# Reshaping a minibinder for a Bacteroides AbiEii/AbiGii toxin family protein

A phenylalanine projects from a helix of the target, a Bacteroides nucleotidyl transferase of the AbiEii/AbiGii toxin family, and the third helix of a 69-residue minibinder gathers around its ring. The binder's first helix covers the neighboring surface. All structures here are computed, and changes in binding express how a prediction model rates each variant's interface, with nothing measured.

Target sequence: MKFEYSKAEIERVAREQNYTVNNVEKILRLSFILNDLNVMPEFKGKLLLKGGTAINLIAFDKLPRLSVDLDLDFAENLSKERMQEEREKINRPLDKYCQENGYLKSGRCSFSLDSFSLFYTTATGSRDKLKLDINYHNRCHILEGEVSEIPFPFSMRDGVLTVAHVAVTELFAGKIKAFYERYKPGTFMTYTVLQNPAYYHLKKSEIF

Starting binder: SREEKLKKKFEAGIKVLVQQQEQEREEEEDDDDDDDDEDEYGGRLTYDVLSAFVAKNLKFIIDEIMNDN

Each candidate makes a few replacements in the incumbent, the best binder so far.

## 1. L6R, L50T and V54A

Binder L6 rests on target F60 and F172, L50 on target Y180, and V54 on target I176. With L6R, L50T and V54A, predicted affinity decreases sharply. The model cannot place this binder reliably. Adding charge and polarity while trimming hydrophobic contacts is a likely cause, though no single replacement can be blamed.

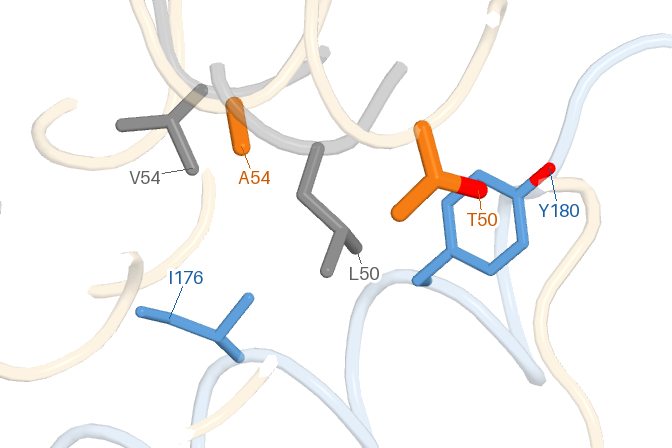
L50T and V54A, overlaid on the incumbent's pose near target I176 and Y180, with old side chains gray, new ones orange and target residues blue. Dashes in these pictures mark polar contacts in a single prediction; a bond that most other predictions lack is treated as absent in the text.

## 2. K59M, E64M and I65W

In the binder's third helix, K59 has no lasting partner, E64 leans on target F179, and I65 sits among target F60, K175 and F179. The calculation strongly disfavors K59M, E64M and I65W together. No dependable arrangement emerges, perhaps because tryptophan is too bulky for the isoleucine's niche.

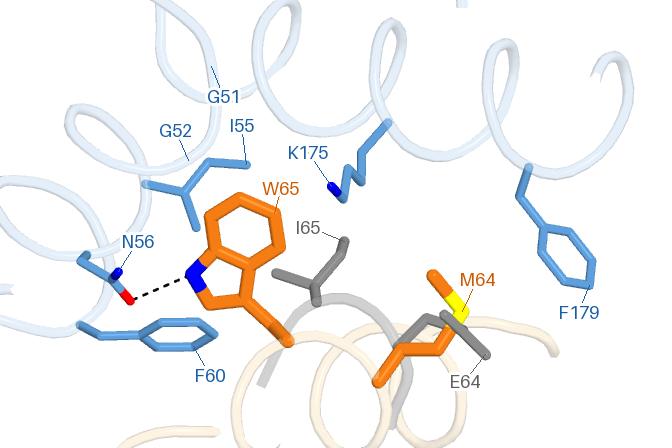
I65W and E64M beside target F60, K175 and F179.

## 3. K9I, V54W and M66Q

This candidate carries K9I, V54W and M66Q, where the old residues touch target F172, I176 and F60, respectively. Computed binding drops steeply. Binder I9 and Q66 retain those partners, and position 66 keeps its backbone hydrogen bond to target K62. W54 loses its contact, suggesting that the large ring fits poorly there.

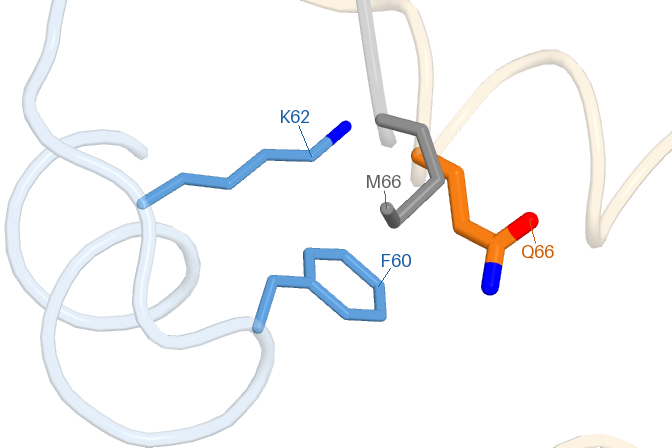
M66Q with target F60 and K62.

## 4. V16K and Q20K

Binder V16 nestles among target I142, T169, E170 and A173, while Q20 touches I142 and hydrogen-bonds to E170. After V16K and Q20K, the design is much less likely to bind, by the model. The binder shifts, bringing K16 to target L143 and K20 to target H141 and I142. The hydrogen bond disappears, and lysine probably suits the valine's compact site badly.

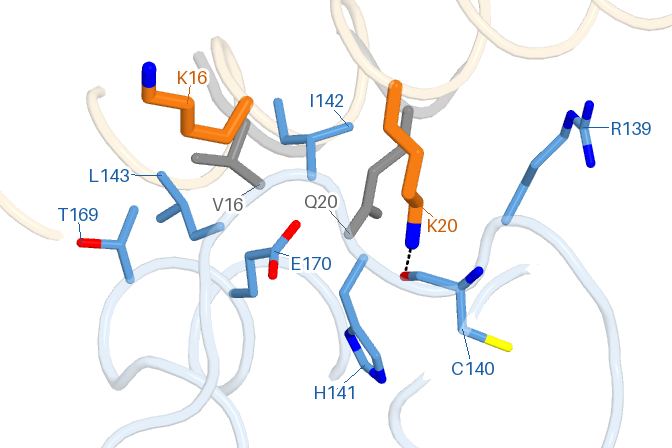
V16K and Q20K near target H141, I142, L143 and E170.

## 5. F10N, G13L and M66I

Binder F10 lies against target F172 and I176, G13 grazes that same helix, and M66 contacts target F60 and K62. The combination F10N, G13L and M66I is computed to be highly unfavorable. The resulting complex is too uncertain to read. Asparagine gives up hydrophobic surface, and leucine may crowd a close approach that glycine permits.

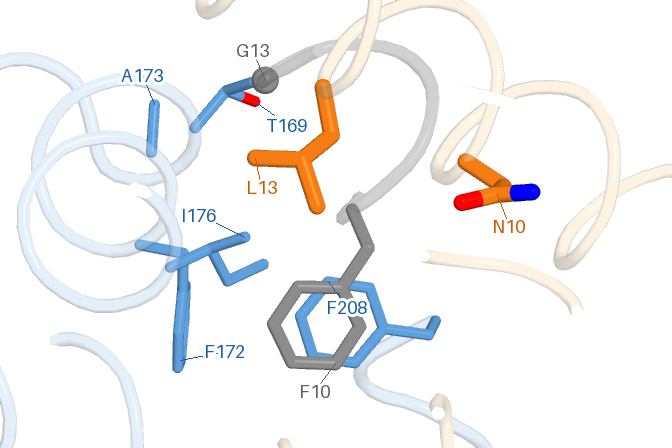
G13L and F10N facing target T169, F172, A173 and I176.

## 6. L45M and F53Y

L45M alters a binder loop residue touching target Y180, and F53Y adds a hydroxyl to a ring among target F179, Y180 and Y183. Predicted affinity barely moves, so the starting design remains the incumbent. Both new residues still meet Y180, and Y53 hydrogen-bonds to the Y183 backbone. Gains and losses may cancel, since binder I14 leaves target I176.

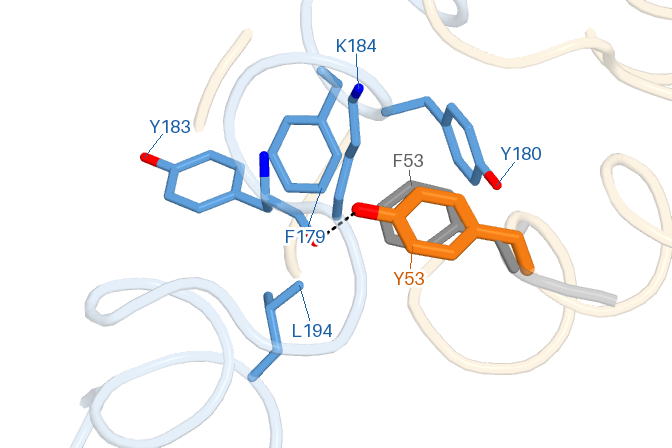
F53Y among target F179, Y180 and Y183.

## 7. F10L, Y41E and R44Y

F10L shrinks the side chain facing target F172 and I176, while Y41E and R44Y replace residues without regular target contact. Computed binding goes up, and all three replacements pass into the new incumbent. Binder L10 keeps only I176, and E41 and Y44 remain unengaged. Leucine may fit more easily, but the contacts do not explain the gain.

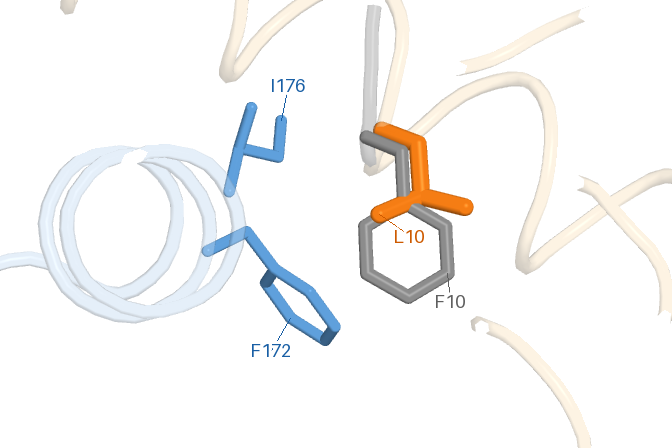
F10L beside target F172 and I176.

## 8. L10R, V16A and L45Y

Binder L10 touches target I176, V16 fills the space by target I142 and T169, and L45 meets target Y180. L10R, V16A and L45Y are heavily disfavored by the calculation. The binder finds no trustworthy position, plausibly because arginine brings charge to a hydrophobic patch and alanine leaves the valine's space underfilled.

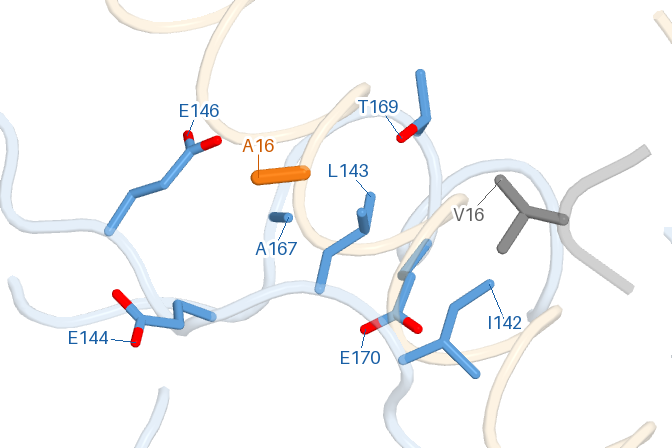
V16A, overlaid on the incumbent's pose near target I142, T169 and E170.

## 9. E41A, F60Y and E64D

Binder E41 has no steady partner, binder F60 touches target Y183, V193, L194 and Y200, and E64 meets target F179 and Y200 and forms a salt bridge with K204. E41A, F60Y and E64D leave computed binding about level, and none is kept. Both Y60 and D64 touch F179, and D64 pairs with target R182. One salt bridge may simply substitute for the other.

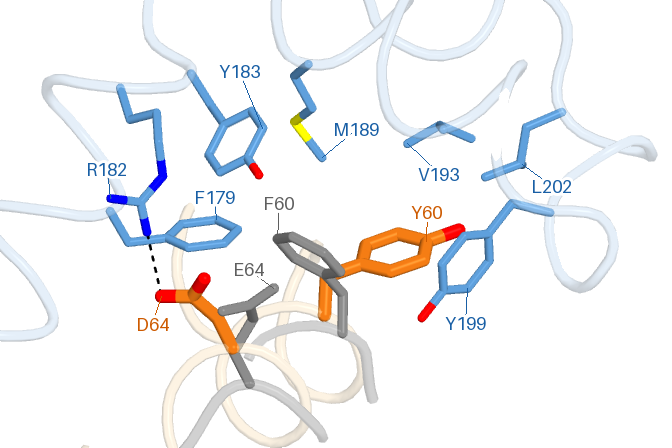
E64D and F60Y near target F179, R182 and Y183.

## 10. G13F, Q23M and F53I

Binder G13 skims the target helix around A173, Q23 contacts target I142, and F53 sits among target F179, Y180 and Y183. Predicted affinity falls a long way with G13F, Q23M and F53I. No reliable complex is modelled. A ring at position 13 could force the helices apart, while isoleucine may fill the aromatic site poorly.

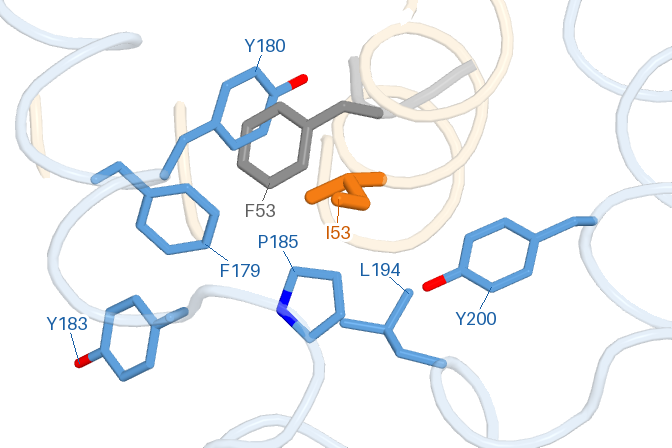
F53I with target F179, Y180, Y183 and P185.

## 11. K9L, E27L and F53Y

K9L replaces a lysine lying on target F172, E27L replaces a glutamate hydrogen-bonded to target N77, and F53Y returns to the aromatic cluster. The calculation favors this candidate, which becomes the incumbent. Binder L9 spans target V168 and F172, and L27 rests on target R139. Y53 reaches target P185 and hydrogen-bonds to the Y183 backbone. Since F53Y brought no clear gain alongside L45M, the leucines' hydrophobic contacts may matter, although the surrounding sequence also differs.

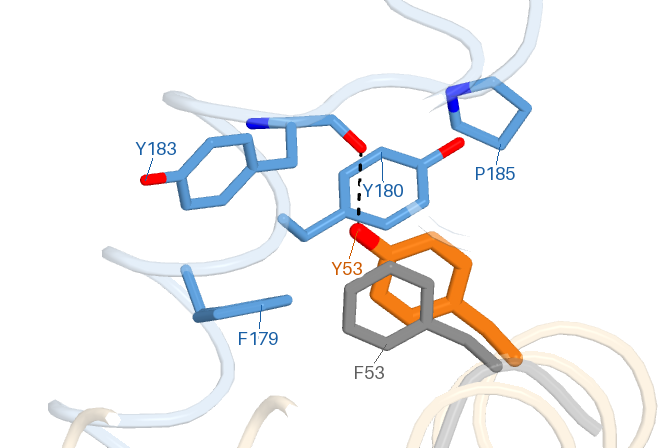
F53Y beside target F179, Y180, Y183 and P185.

## 12. R2N, K56E and F60Y

Binder R2 lies near the like charge of target K62, K56 brushes target Y191 and Q195, and binder F60 now meets target F179, Y183 and L194. With R2N, K56E and F60Y, predicted affinity is essentially unchanged, and the incumbent stays. N2 and E56 make no lasting contact, and Y60 retains only F179. Relief of repulsion may be offset by lost packing.

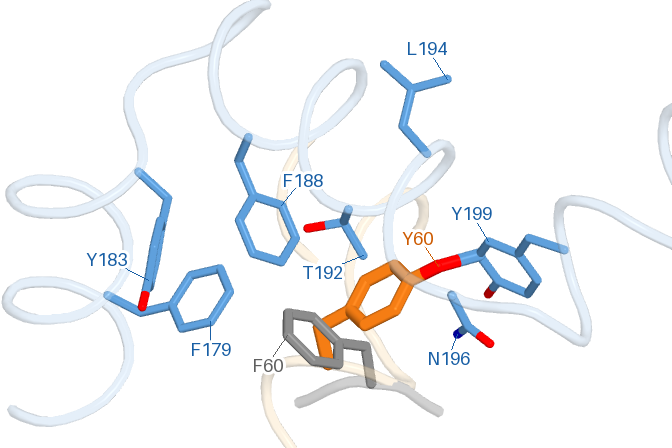
Binder F60Y near target F179, Y183 and L194.

## 13. L17V, Q23A and F60Y

Here F60Y accompanies L17V and Q23A. Binder L17 covers target A173, I176 and K177, and Q23 hydrogen-bonds to the target backbone at C140 and H141. By the model, the candidate is about as likely to bind as the incumbent, which is retained. V17 keeps the leucine's partners, and Y60 touches target F179, Y199 and L202. A23 loses the hydrogen bonds, but a new one from binder Q20 to target K177 may compensate.

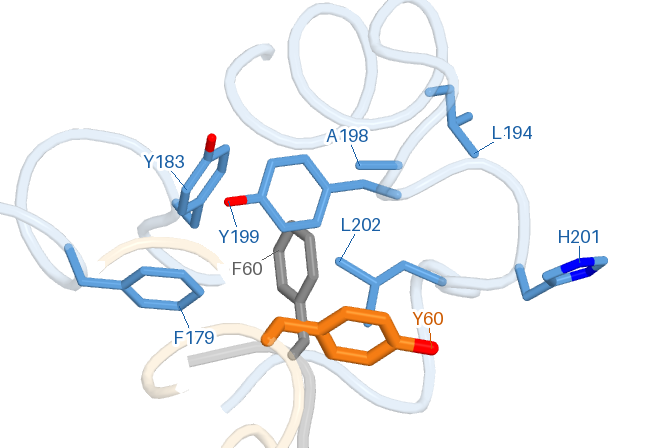
Binder F60Y with target F179, Y199 and L202.

## 14. V16L, L27A and F60H

V16L enlarges the valine by target I142, L27A shortens the leucine on target R139, and F60H changes the ring meeting target F179, Y183 and L194. Computed binding goes down. The binder shifts as L16 adds target L143, A27 loses contact, and H60 keeps only F179. Crowding at position 16 or the lost packing could be responsible.

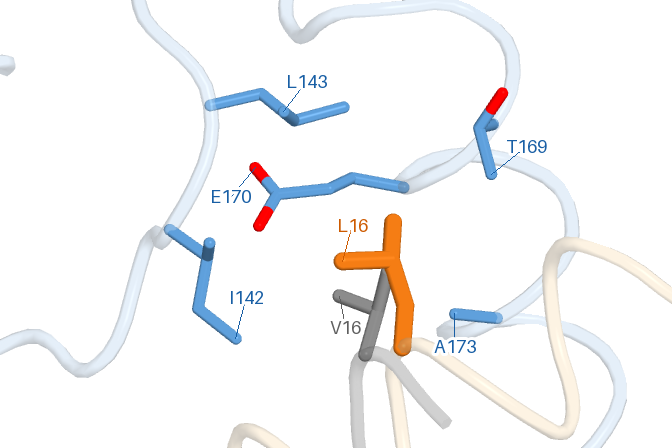
V16L among target I142, L143, T169, E170 and A173.

## 15. L6A and I61M

Binder L6 contacts target F60 and F172, and I61 touches target F179. L6A and I61M are computed to be favorable, and both are carried forward. A6 keeps target F60, M61 bridges target I176 and F179, and binder R2 gains a hydrogen bond to the backbone of target F60. Flexible methionine may fill the interface better, or alanine may let the first helix settle closer.

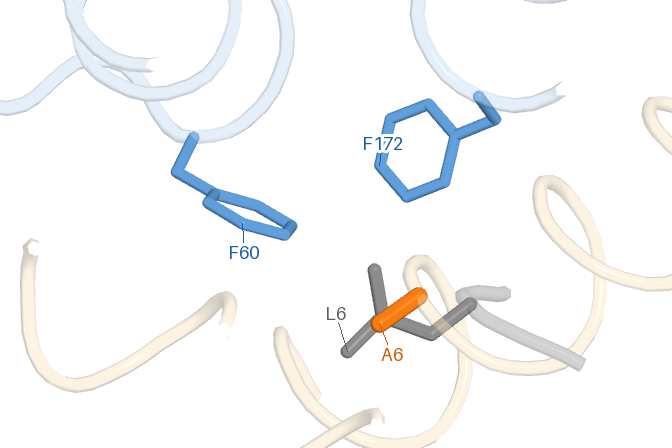
L6A beside target F60 and F172.

## 16. Q19K, E38A and I65V

Binder Q19 leans on target I142, E38 has no regular partner, and I65 sits among target F60, F172, K175 and F179. Q19K, E38A and I65V are computed to be roughly neutral, leaving the incumbent in place. K19 and V65 preserve the old contacts, suggesting that these sites tolerate another long polar chain and a slightly smaller branched one.

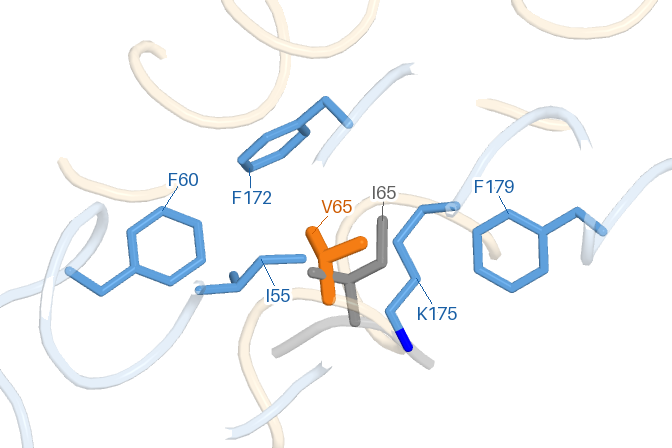
I65V among target F60, F172, K175 and F179.

## The resulting design

Candidate 15 is the best overall, with predicted affinity far above that of the start. It carries L6A, K9L, F10L, E27L, Y41E, R44Y, F53Y and I61M.

Final binder: SREEKAKKLLEAGIKVLVQQQEQERELEEDDDDDDDDEDEEGGYLTYDVLSAYVAKNLKFMIDEIMNDN

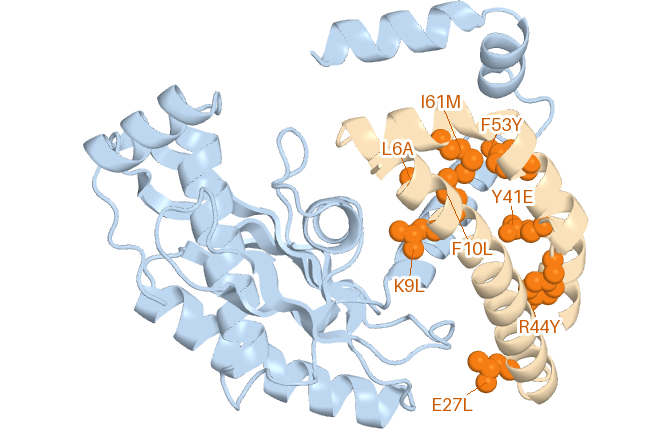
The whole final complex, with the target pale blue, the binder pale orange and side chains that differ from the start as orange spheres.

## What this target wants from a binder

The predictions favor closely fitted hydrophobic side chains along the target helix bearing F172, I176, F179 and Y180. On the binder, that means leucines at 9 and 10, valines at 16 and 54, methionine at 61, and an aromatic ring at 53, where tyrosine can also hydrogen-bond to the target backbone. Alanine suffices at 6, and valine appears tolerable at 17 and 65. At the edge, binder Q20 supplies a hydrogen bond to target E170, and L27 lies along target R139. Binder position 60 accommodates phenylalanine or tyrosine.

The predictions disfavor designs with charge at binder positions 6, 10 or 16, bulk in place of G13, tryptophan at 54 or 65, or no ring at 53. Because the replacements always come in groups, each of these preferences is an inference.